Designing a minibinder against a Rhizobiaceae methyltransferase

The target is a protein-L-isoaspartate O-methyltransferase family protein from Rhizobiaceae.

Target sequence: MTDLINVGSGDVVLEIGTGSGYQAAVLSPIATKVYSIEIIPDLGKRAAARLAEFRFDNVEVKVGDGYHGWPAHAPFDGIVVTAAASHIPPPLIEQLAKGGRMVVPVGGPFGTQVEKRGDGSITTRQLLPVSFVPLRGGRTR

Starting minibinder: YFNFFIKIYRDFNRFQRKFKKMPKNKKERRKVLKEFKKKFEKFAKKGNKKMKKLAKKAMKFFLDIFEEEIDKAA

The two are predicted to dock like this:
Amino acid sequence: MTDLINVGSGDVVLEIGTGSGYQAAVLSPIATKVYSIEIIPDLGKRAAARLAEFRFDNVEVKVGDGYHGWPAHAPFDGIVVTAAASHIPPPLIEQLAKGGRMVVPVGGPFGTQVEKRGDGSITTRQLLPVSFVPLRGGRTR
Amino acid sequence: YFNFFIKIYRDFNRFQRKFKKMPKNKKERRKVLKEFKKKFEKFAKKGNKKMKKLAKKAMKFFLDIFEEEIDKAA
Repeated sequence: MTDLINVGSGDVVLEIGTGSGYQAAVLSPIATKVYSIEIIPDLGKRAAARLAEFRFDNVEVKVGDGYHGWPAHAPFDGIVVTAAASHIPPPLIEQLAKGGRMVVPVGGPFGTQVEKRGDGSITTRQLLPVSFVPLRGGRTR
Repeated sequence: YFNFFIKIYRDFNRFQRKFKKMPKNKKERRKVLKEFKKKFEKFAKKGNKKMKKLAKKAMKFFLDIFEEEIDKAA
């Protein structure tokens, strides 16, 4: 929480794929603001209602296509993609703030992390099962 | 704190997948939910005061989701 979010009091997170709202609920206490996009209207409406009912007041849900992000509120300090993706959407990279990180379910069983550096350059790394899926008793961590 | 966020995110996704795969038996679904709740409460005890409060709020939200799903299933 403090490493990613405490660095900026304006830590703003975008989630693609709201679902039931459970991930937004996890992000809400960590971030200053959470924007979440859900393509299924009934699912997005129910999630928004439940988030409001339980007083996750810093979460805003939009029904729509998340591929293009949410330019009106960009840039984002963090982007989490939980919907299926065949590649890393370029608009989300553009909307990622300098110093920000994005996780997408592409390039492996645990997804890919994208980081935008202070100079605007992009680095990517495949996320690994460092805590949960040891290959053969590798205990380096 | 990044590892804390990753763990919470991963645990919730894992639970949702497991829960969805068990549609036949309300008893089993409640058992799995109870186990998840116990795990989460144990994790929350290790956190500082702020983390404990946030974890409890998140758990109430999750219970509402899954209790709704259990009641909805015939």

All structures and binding changes here are computed predictions, not measurements.

Problem: The starting design is the first baseline. In helix 1, binder Phe12 rests on target Tyr22; in helix 3, binder Phe61 sits among target Gly21, Tyr22, Ala25, Arg50, Leu51, Phe54 and Phe56. What does F12Y+F61T do?

Solution: Predicted affinity is far lower, and the mutant is discarded. No reliable binding pose emerges. Small, polar threonine probably cannot fill the largely hydrophobic pocket, though F12Y may contribute.

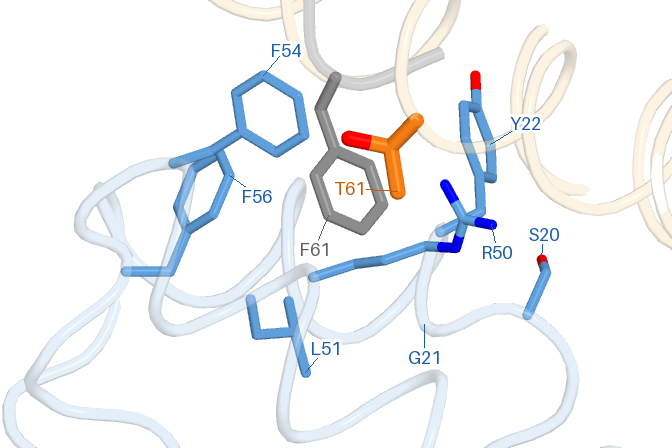
F61T near target Tyr22, Phe54 and Phe56, with the old side chain gray, the new one orange and target residues blue. Dashes in these pictures mark polar contacts in a single prediction; the text follows the consensus of the predictions, so the two can differ.

Problem: Binder Asp11 has no steady target contact, and Ala58 in helix 3 grazes target Phe56. How does D11N+A58G compare?

Solution: It ranks about the same, so the baseline stays. Neither new residue holds a contact, suggesting that alanine's methyl group adds little.

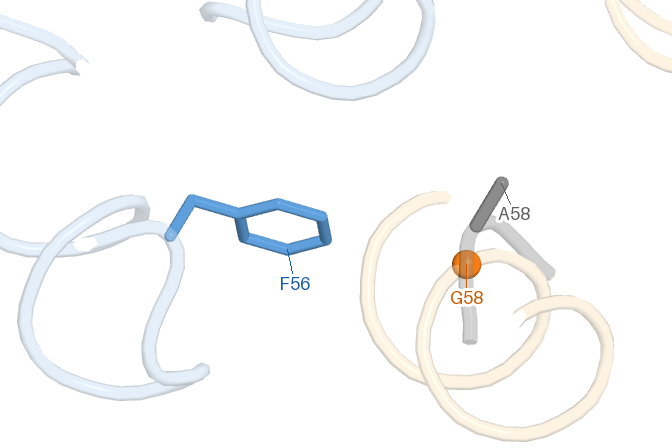
A58G beside target Phe56.

Problem: Binder Lys7 makes no lasting contact, and Ala58 only brushes target Phe56. What about K7R+A58L?

Solution: The pair is predicted to strengthen binding and becomes the baseline. The pose shifts, and binder Leu58 packs against target Ala25, Val26 and Phe56. Since binder Arg7 stays uninvolved, leucine covering this hydrophobic patch is the likelier cause.

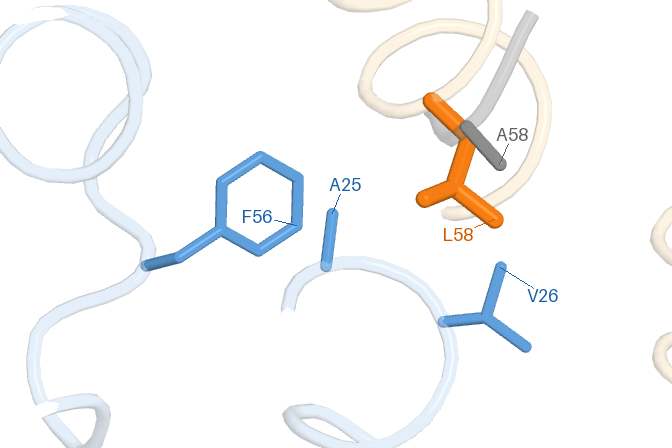
A58L with target Ala25, Val26 and Phe56.

Problem: In helix 1, binder Phe2 touches target Ile30, while binder Tyr9 lies against target Tyr22, Gln23 and Val26, hydrogen-bonding to Gln23. How does F2R+Y9E fare?

Solution: Predicted affinity is essentially unchanged, and neither substitution is kept. Binder Arg2 adds a salt bridge to target Asp3 and hydrogen bonds to Asn6 and Val7's backbone. Binder Glu9 hydrogen-bonds to target Thr2 and Gln23 but leaves Tyr22. Polar gains may merely offset lost aromatic packing.

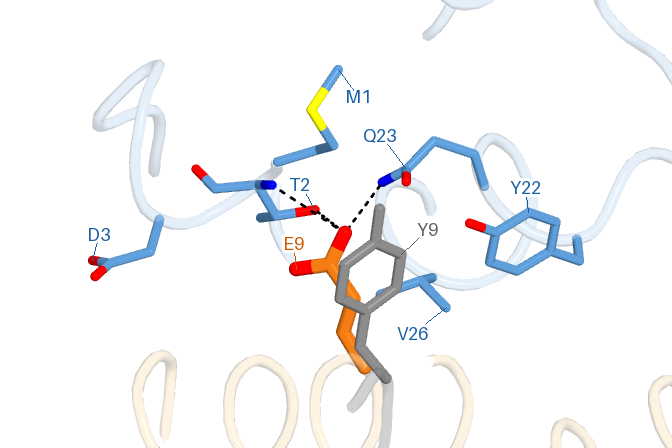
Y9E near target Thr2, Gln23 and Val26.

Problem: Binder Ile6 touches target Asp3, and binder Phe61 fills the pocket by target Leu51, Phe54 and Phe56. What follows from I6V+F61R?

Solution: The mutant ranks far worse and is dropped. The model cannot place it with confidence. Putting a positive charge in a greasy pocket beside target Arg50 is the probable cause.

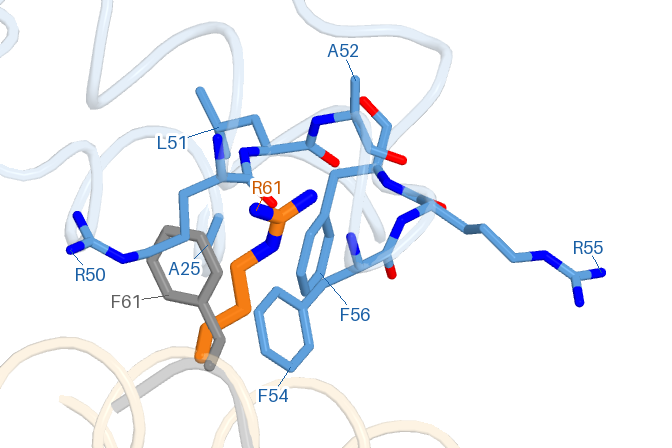
F61R, overlaid on the earlier design's pose, near target Arg50, Phe54 and Phe56.

Problem: Binder Ile8 has no regular target partner, while Phe61 occupies the target's hydrophobic pocket. What is the effect of I8L+F61V?

Solution: Predicted affinity is lower, and the baseline stands. Binder Val61 still reaches target Arg50, Phe54 and Phe56 but loses Gly21, Tyr22, Ala25 and Leu51. Valine is hydrophobic but seemingly too short.

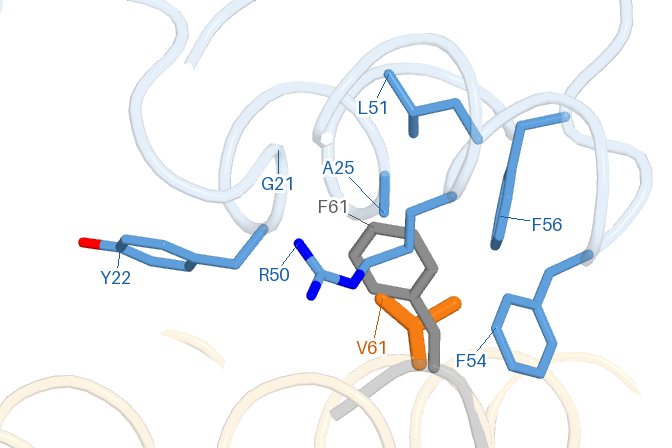
F61V among target Ala25, Leu51, Phe54 and Phe56.

Problem: Binder Tyr9 contacts target Tyr22, Gln23 and Val26, binder Asn13 hydrogen-bonds to target Tyr22, and binder Lys60 leans on target Phe54. How does Y9G+N13L+K60R rank?

Solution: It ranks better, and all three substitutions carry forward. Binder Gly9 scarcely reaches the target, Leu13 packs against target Met1 and Tyr22, and binder Arg60 stays on target Phe54. Leucine's nonpolar contact may outweigh the lost hydrogen bonds, but no substitution is isolated.

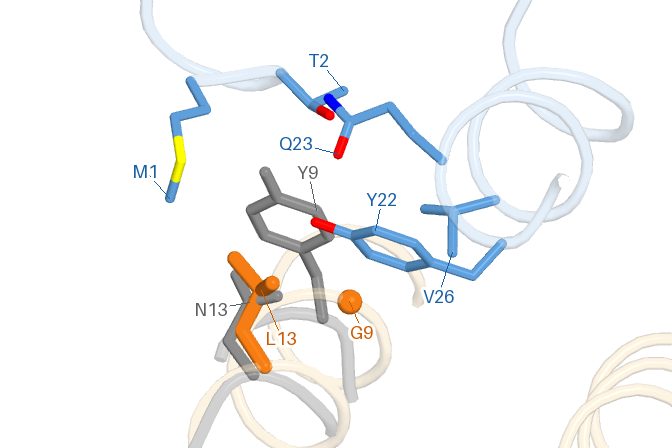
Y9G and N13L near target Met1, Tyr22 and Val26.

Problem: Binder Phe2 now lies on target Gly8, Ser9 and Ile30; binder Gln16 and Lys24 lack steady contacts. What happens with F2R+Q16L+K24D?

Solution: The combination is predicted to weaken binding and is set aside. Binder Arg2 retains only target Ile30 and forms no hydrogen bonds here. That may matter, as may the other substitutions, although neither engages the target.

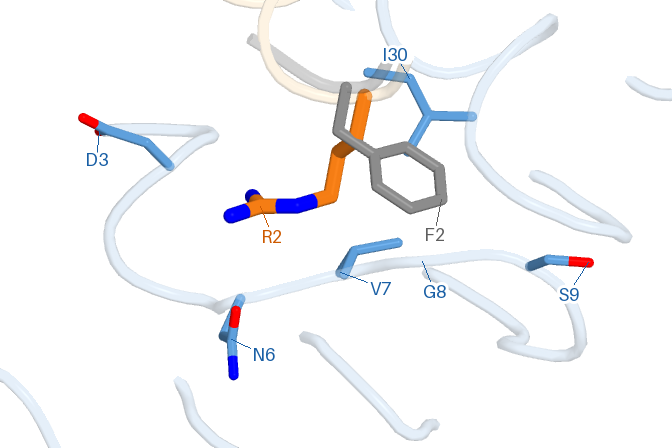
F2R near target Gly8, Ser9 and Ile30.

Problem: Binder Phe2 covers target Gly8, Ser9 and Ile30, and binder Glu68 in helix 3 forms salt bridges with target Arg46 and Arg50. What does F2W+E68V bring?

Solution: Predicted affinity is much lower, so both are rejected. Binder Trp2 holds only target Ile30, and binder Val68 just skims target Arg50. Losing the acid that pairs with the target's arginines plausibly explains much of the drop.

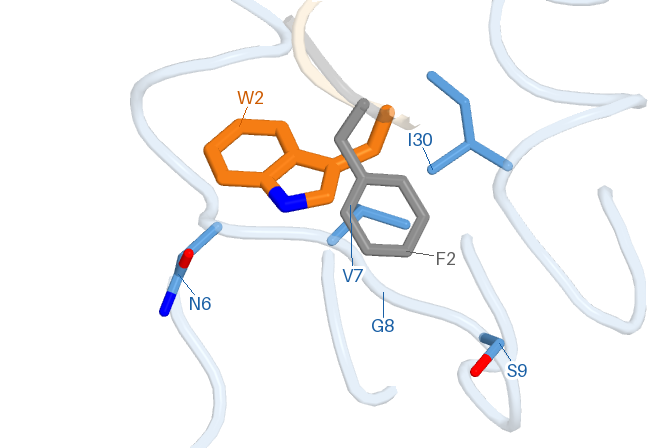
F2W near target Gly8, Ser9 and Ile30.

Problem: Binder Tyr1 hydrogen-bonds to the backbone of target Pro29; binder Asn3 and Leu63 have no stable contacts. Where does Y1S+N3R+L63V land?

Solution: It ranks better and takes over as the baseline. None of the new residues steadily touches the target. Binder Lys57 regains packing on target Arg55, but the contacts offer no clear explanation.

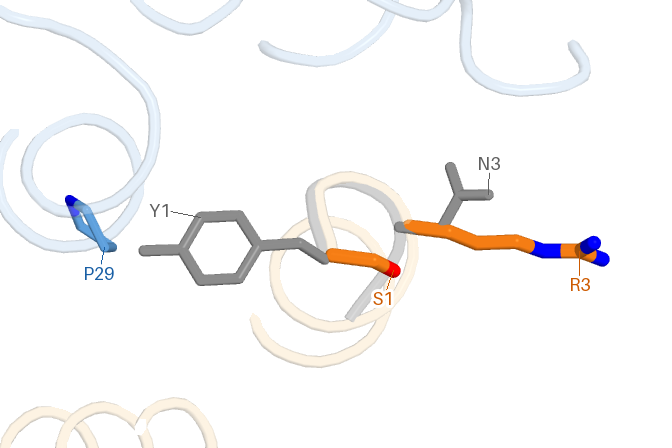
Y1S and N3R with target Pro29.

Problem: Binder Ile6 rests against target Asp3, and binder Ile65 in helix 3 against target Ser20 and Arg50. What does I6T+I65T do?

Solution: Predicted binding weakens, and the isoleucines stay. Both threonines keep those partners, and binder Thr6 adds target Thr2, but binder Phe12 loses target Tyr22. The smaller, more polar side chains may pack less effectively.

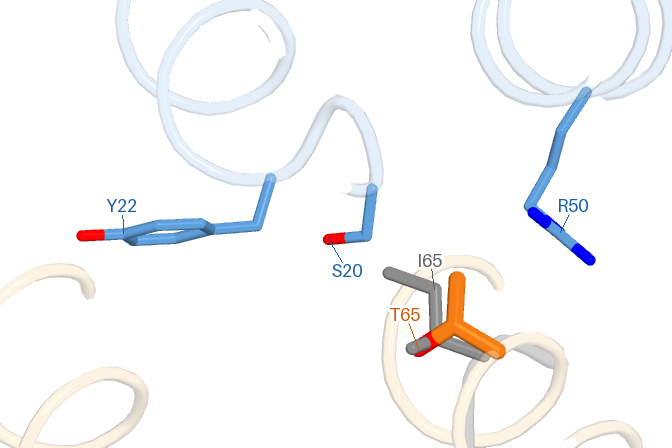
I65T near target Ser20, Tyr22 and Arg50.

Problem: Binder Arg60 lies against target Phe54, and binder Ile65 against target Ser20 and Arg50. How does R60I+I65E compare?

Solution: The mutant ranks worse and is not kept. Binder Ile60 preserves its contact, while Glu65 gains salt bridges to target Arg46 and Arg50 but loses Ser20. Binder Phe12 again leaves target Tyr22. Together with the threonine result, this suggests position 65 prefers hydrophobic bulk.

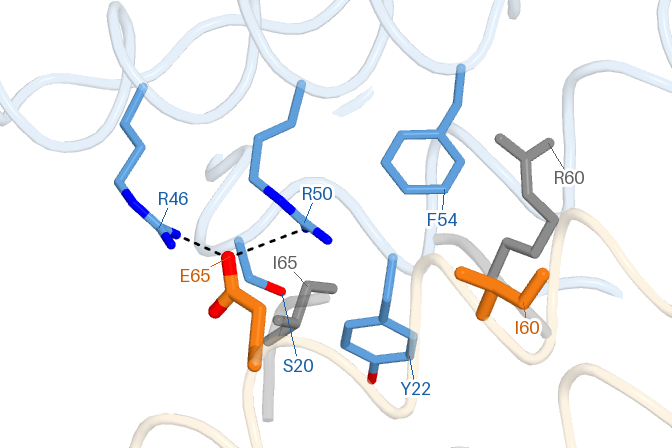
I65E and R60I with target Arg46, Arg50 and Phe54.

Problem: In this baseline, binder Phe2 touches only target Ile30, and Ser-free position 39 of the binder holds a helix 2 lysine with no steady contact. What comes of F2R+K39S?

Solution: Predicted affinity is higher, making this the baseline. Binder Arg2 keeps target Ile30 and hydrogen-bonds to Asn6 and the Val7 backbone; binder Ser39 stays off the interface. Arginine's reach to this target loop may help, but its earlier neutral and unfavorable results suggest that any benefit depends on the accompanying residues.

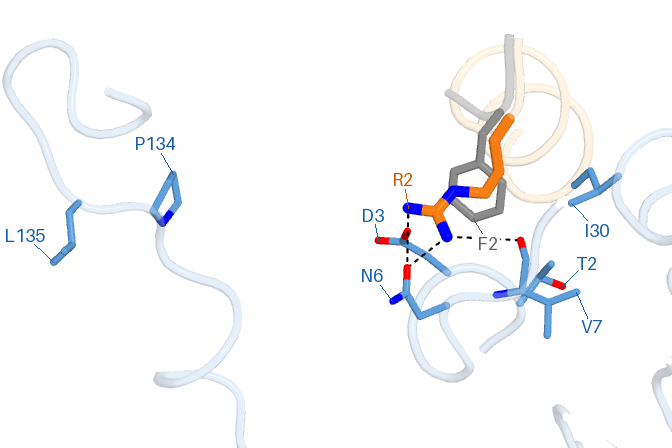
F2R near target Asn6, Val7 and Ile30.

Problem: Binder Gly9 sits at the edge of contact with target Tyr22 and Val26, and binder Phe19 has no consistent partner. How does G9E+F19I fare?

Solution: It ranks far worse, leaving the baseline in place. Binder Glu9 hydrogen-bonds to target Thr2 and Gln23 and packs on Val26, which binder Leu58 loses. Glutamate may disturb the fit, though it appeared in a neutral mutant earlier, and F19I could affect the binder's own packing.

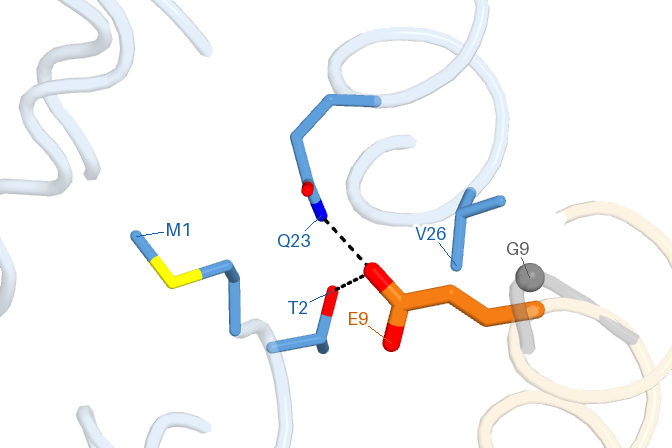
G9E near target Thr2, Gln23 and Val26.

Problem: Binder Phe15 makes no steady contact, while Phe62 in helix 3 spans target Tyr22 and Val26. What about F15Y+F62L?

Solution: The pair is predicted to weaken binding and is dropped. Binder Leu62 reaches only target Tyr22, and binder Leu58 loses target Phe56. The larger ring probably covers this surface better.

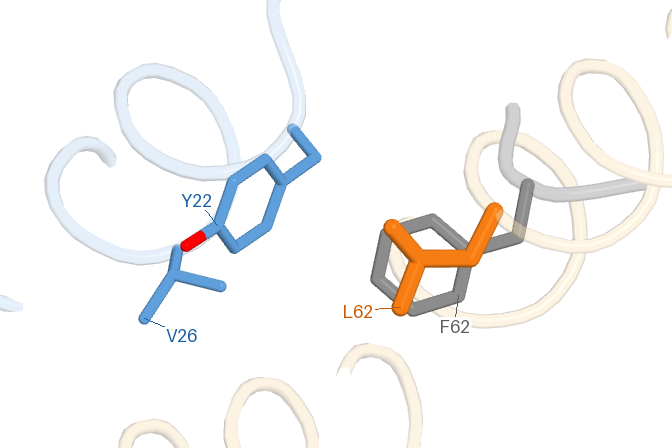
F62L with target Tyr22 and Val26.

Problem: Binder Lys18 and Phe19 in helix 1 and Arg29 in helix 2 all lack steady target contacts. What does K18L+F19I+R29M do?

Solution: Predicted affinity is lower, so none is adopted. The replacements also stay off the target, and the contacts do not explain the result. F19I recurs in a poorer mutant, hinting at a structural role for the binder's phenylalanine.

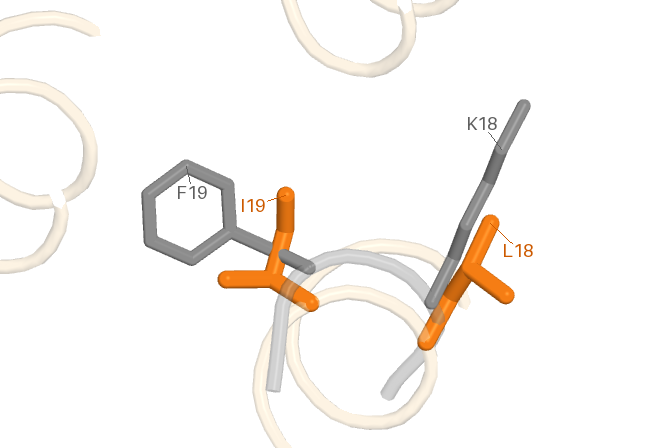
K18L and F19I, with no target residue close enough to draw.

Problem: Binder Phe5 packs against target Pro29 and Ile30, and binder Leu13 against target Tyr22. Binder Lys57 touches target Phe56 and hydrogen-bonds to Arg55's backbone. How does F5H+L13N+K57R rank?

Solution: It ranks worse, and the baseline holds. The new residues keep those partners, with added hydrogen bonds from binder Asn13 to target Tyr22 and binder Arg57 to target Phe54's backbone. However, binder Arg2 loses target Ile30 and binder Leu58 loses target Val26. Polar replacements at 5 and 13 may loosen hydrophobic packing.

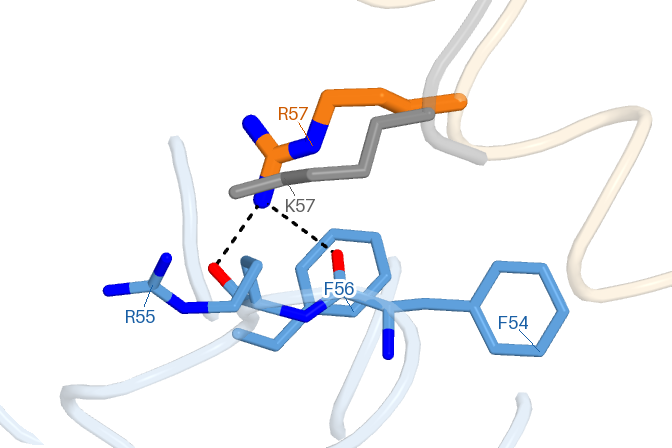
K57R beside target Phe54, Arg55 and Phe56.

Problem: Binder Gly9 grazes target Tyr22 and Val26, binder Leu54 brushes target Pro29, and binder Glu68 pairs with target Arg46 and Arg50. What follows from G9D+L54S+E68Q?

Solution: Predicted binding is weaker, and the mutant is discarded. Binder Asp9 hydrogen-bonds to target Thr2 and Tyr22, and binder Ser54 remains marginal. Binder Gln68 trades its salt bridges for hydrogen bonding to target Arg50, again suggesting that the charge matters.

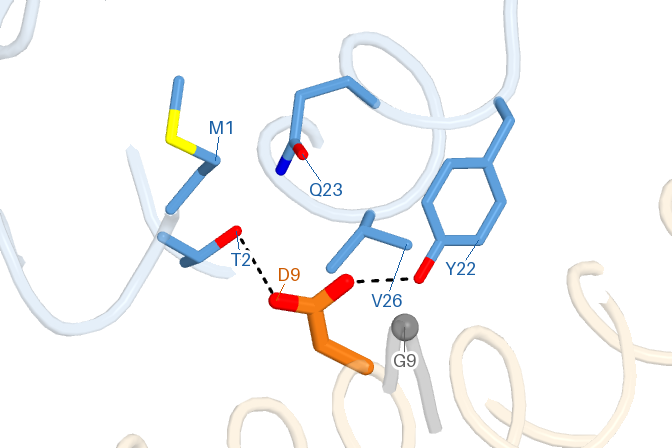
G9D near target Thr2, Tyr22 and Val26.

Problem: Binder Gly9 lightly touches target Tyr22 and Val26, and binder Phe62 packs against both. What is the effect of G9E+F62L?

Solution: The mutant ranks worse and is not retained. Binder Glu9 hydrogen-bonds to target Thr2 and Gln23, but binder Leu62 misses target Val26 and binder Arg2 loses target Ile30. The polar gains apparently fail to repay the lost packing.

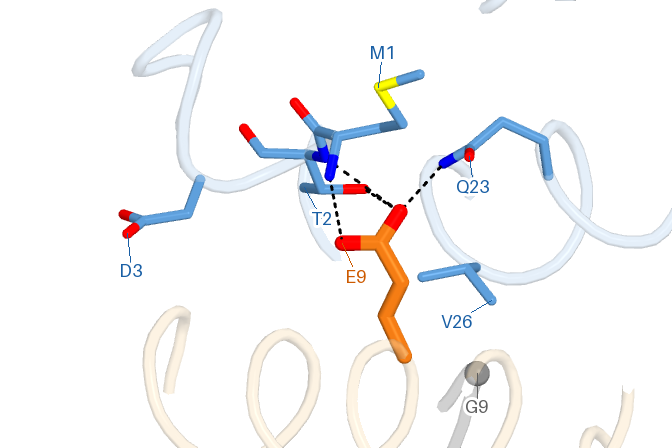
G9E near target Thr2, Gln23 and Val26.

The best design overall is the baseline established by F2R+K39S, which ranks far better than the start and has a confidently predicted interface. It carries Y1S+F2R+N3R+K7R+Y9G+N13L+K39S+A58L+K60R+L63V.

Final sequence: SRRFFIRIGRDFLRFQRKFKKMPKNKKERRKVLKEFKKSFEKFAKKGNKKMKKLAKKLMRFFVDIFEEEIDKAA

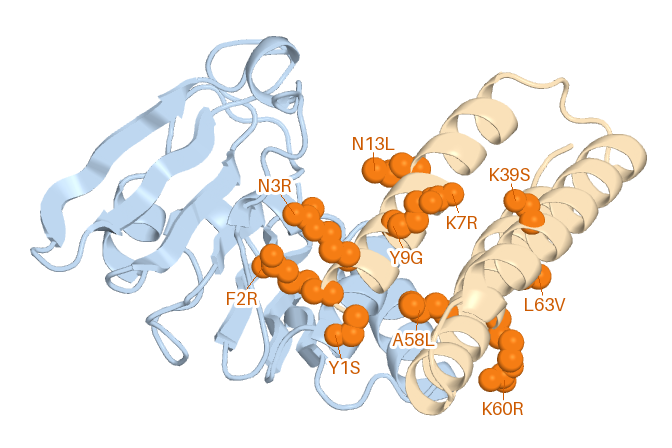
The final complex, with the target pale blue, the binder pale orange and side chains that differ from the start as orange spheres.

The predictions favor a hydrophobic center on binder helix 3: Phe61 in the pocket by target Leu51, Phe54 and Phe56, Leu58 over target Ala25 and Val26, Phe62 across target Tyr22 and Val26, and Ile65 against target Ser20 and Arg50. Beside it, they favor acidic binder residues, Asp64 and Glu68, facing target Arg46 and Arg50.

On helix 1, they favor nonpolar Phe5 against target Pro29 and Ile30, and Phe12 and Leu13 against target Tyr22. Glycine suffices at binder position 9, and Arg2 can help when it reaches target Asn6 and Val7.

Substitutions always came in groups, so each preference is an inference. The predictions argue against small or charged residues at binder position 61, shrinking Phe62, polar residues at 65, neutralizing Glu68, replacing Gly9 with an acid, and assuming that extra hydrogen bonds will make up for lost packing.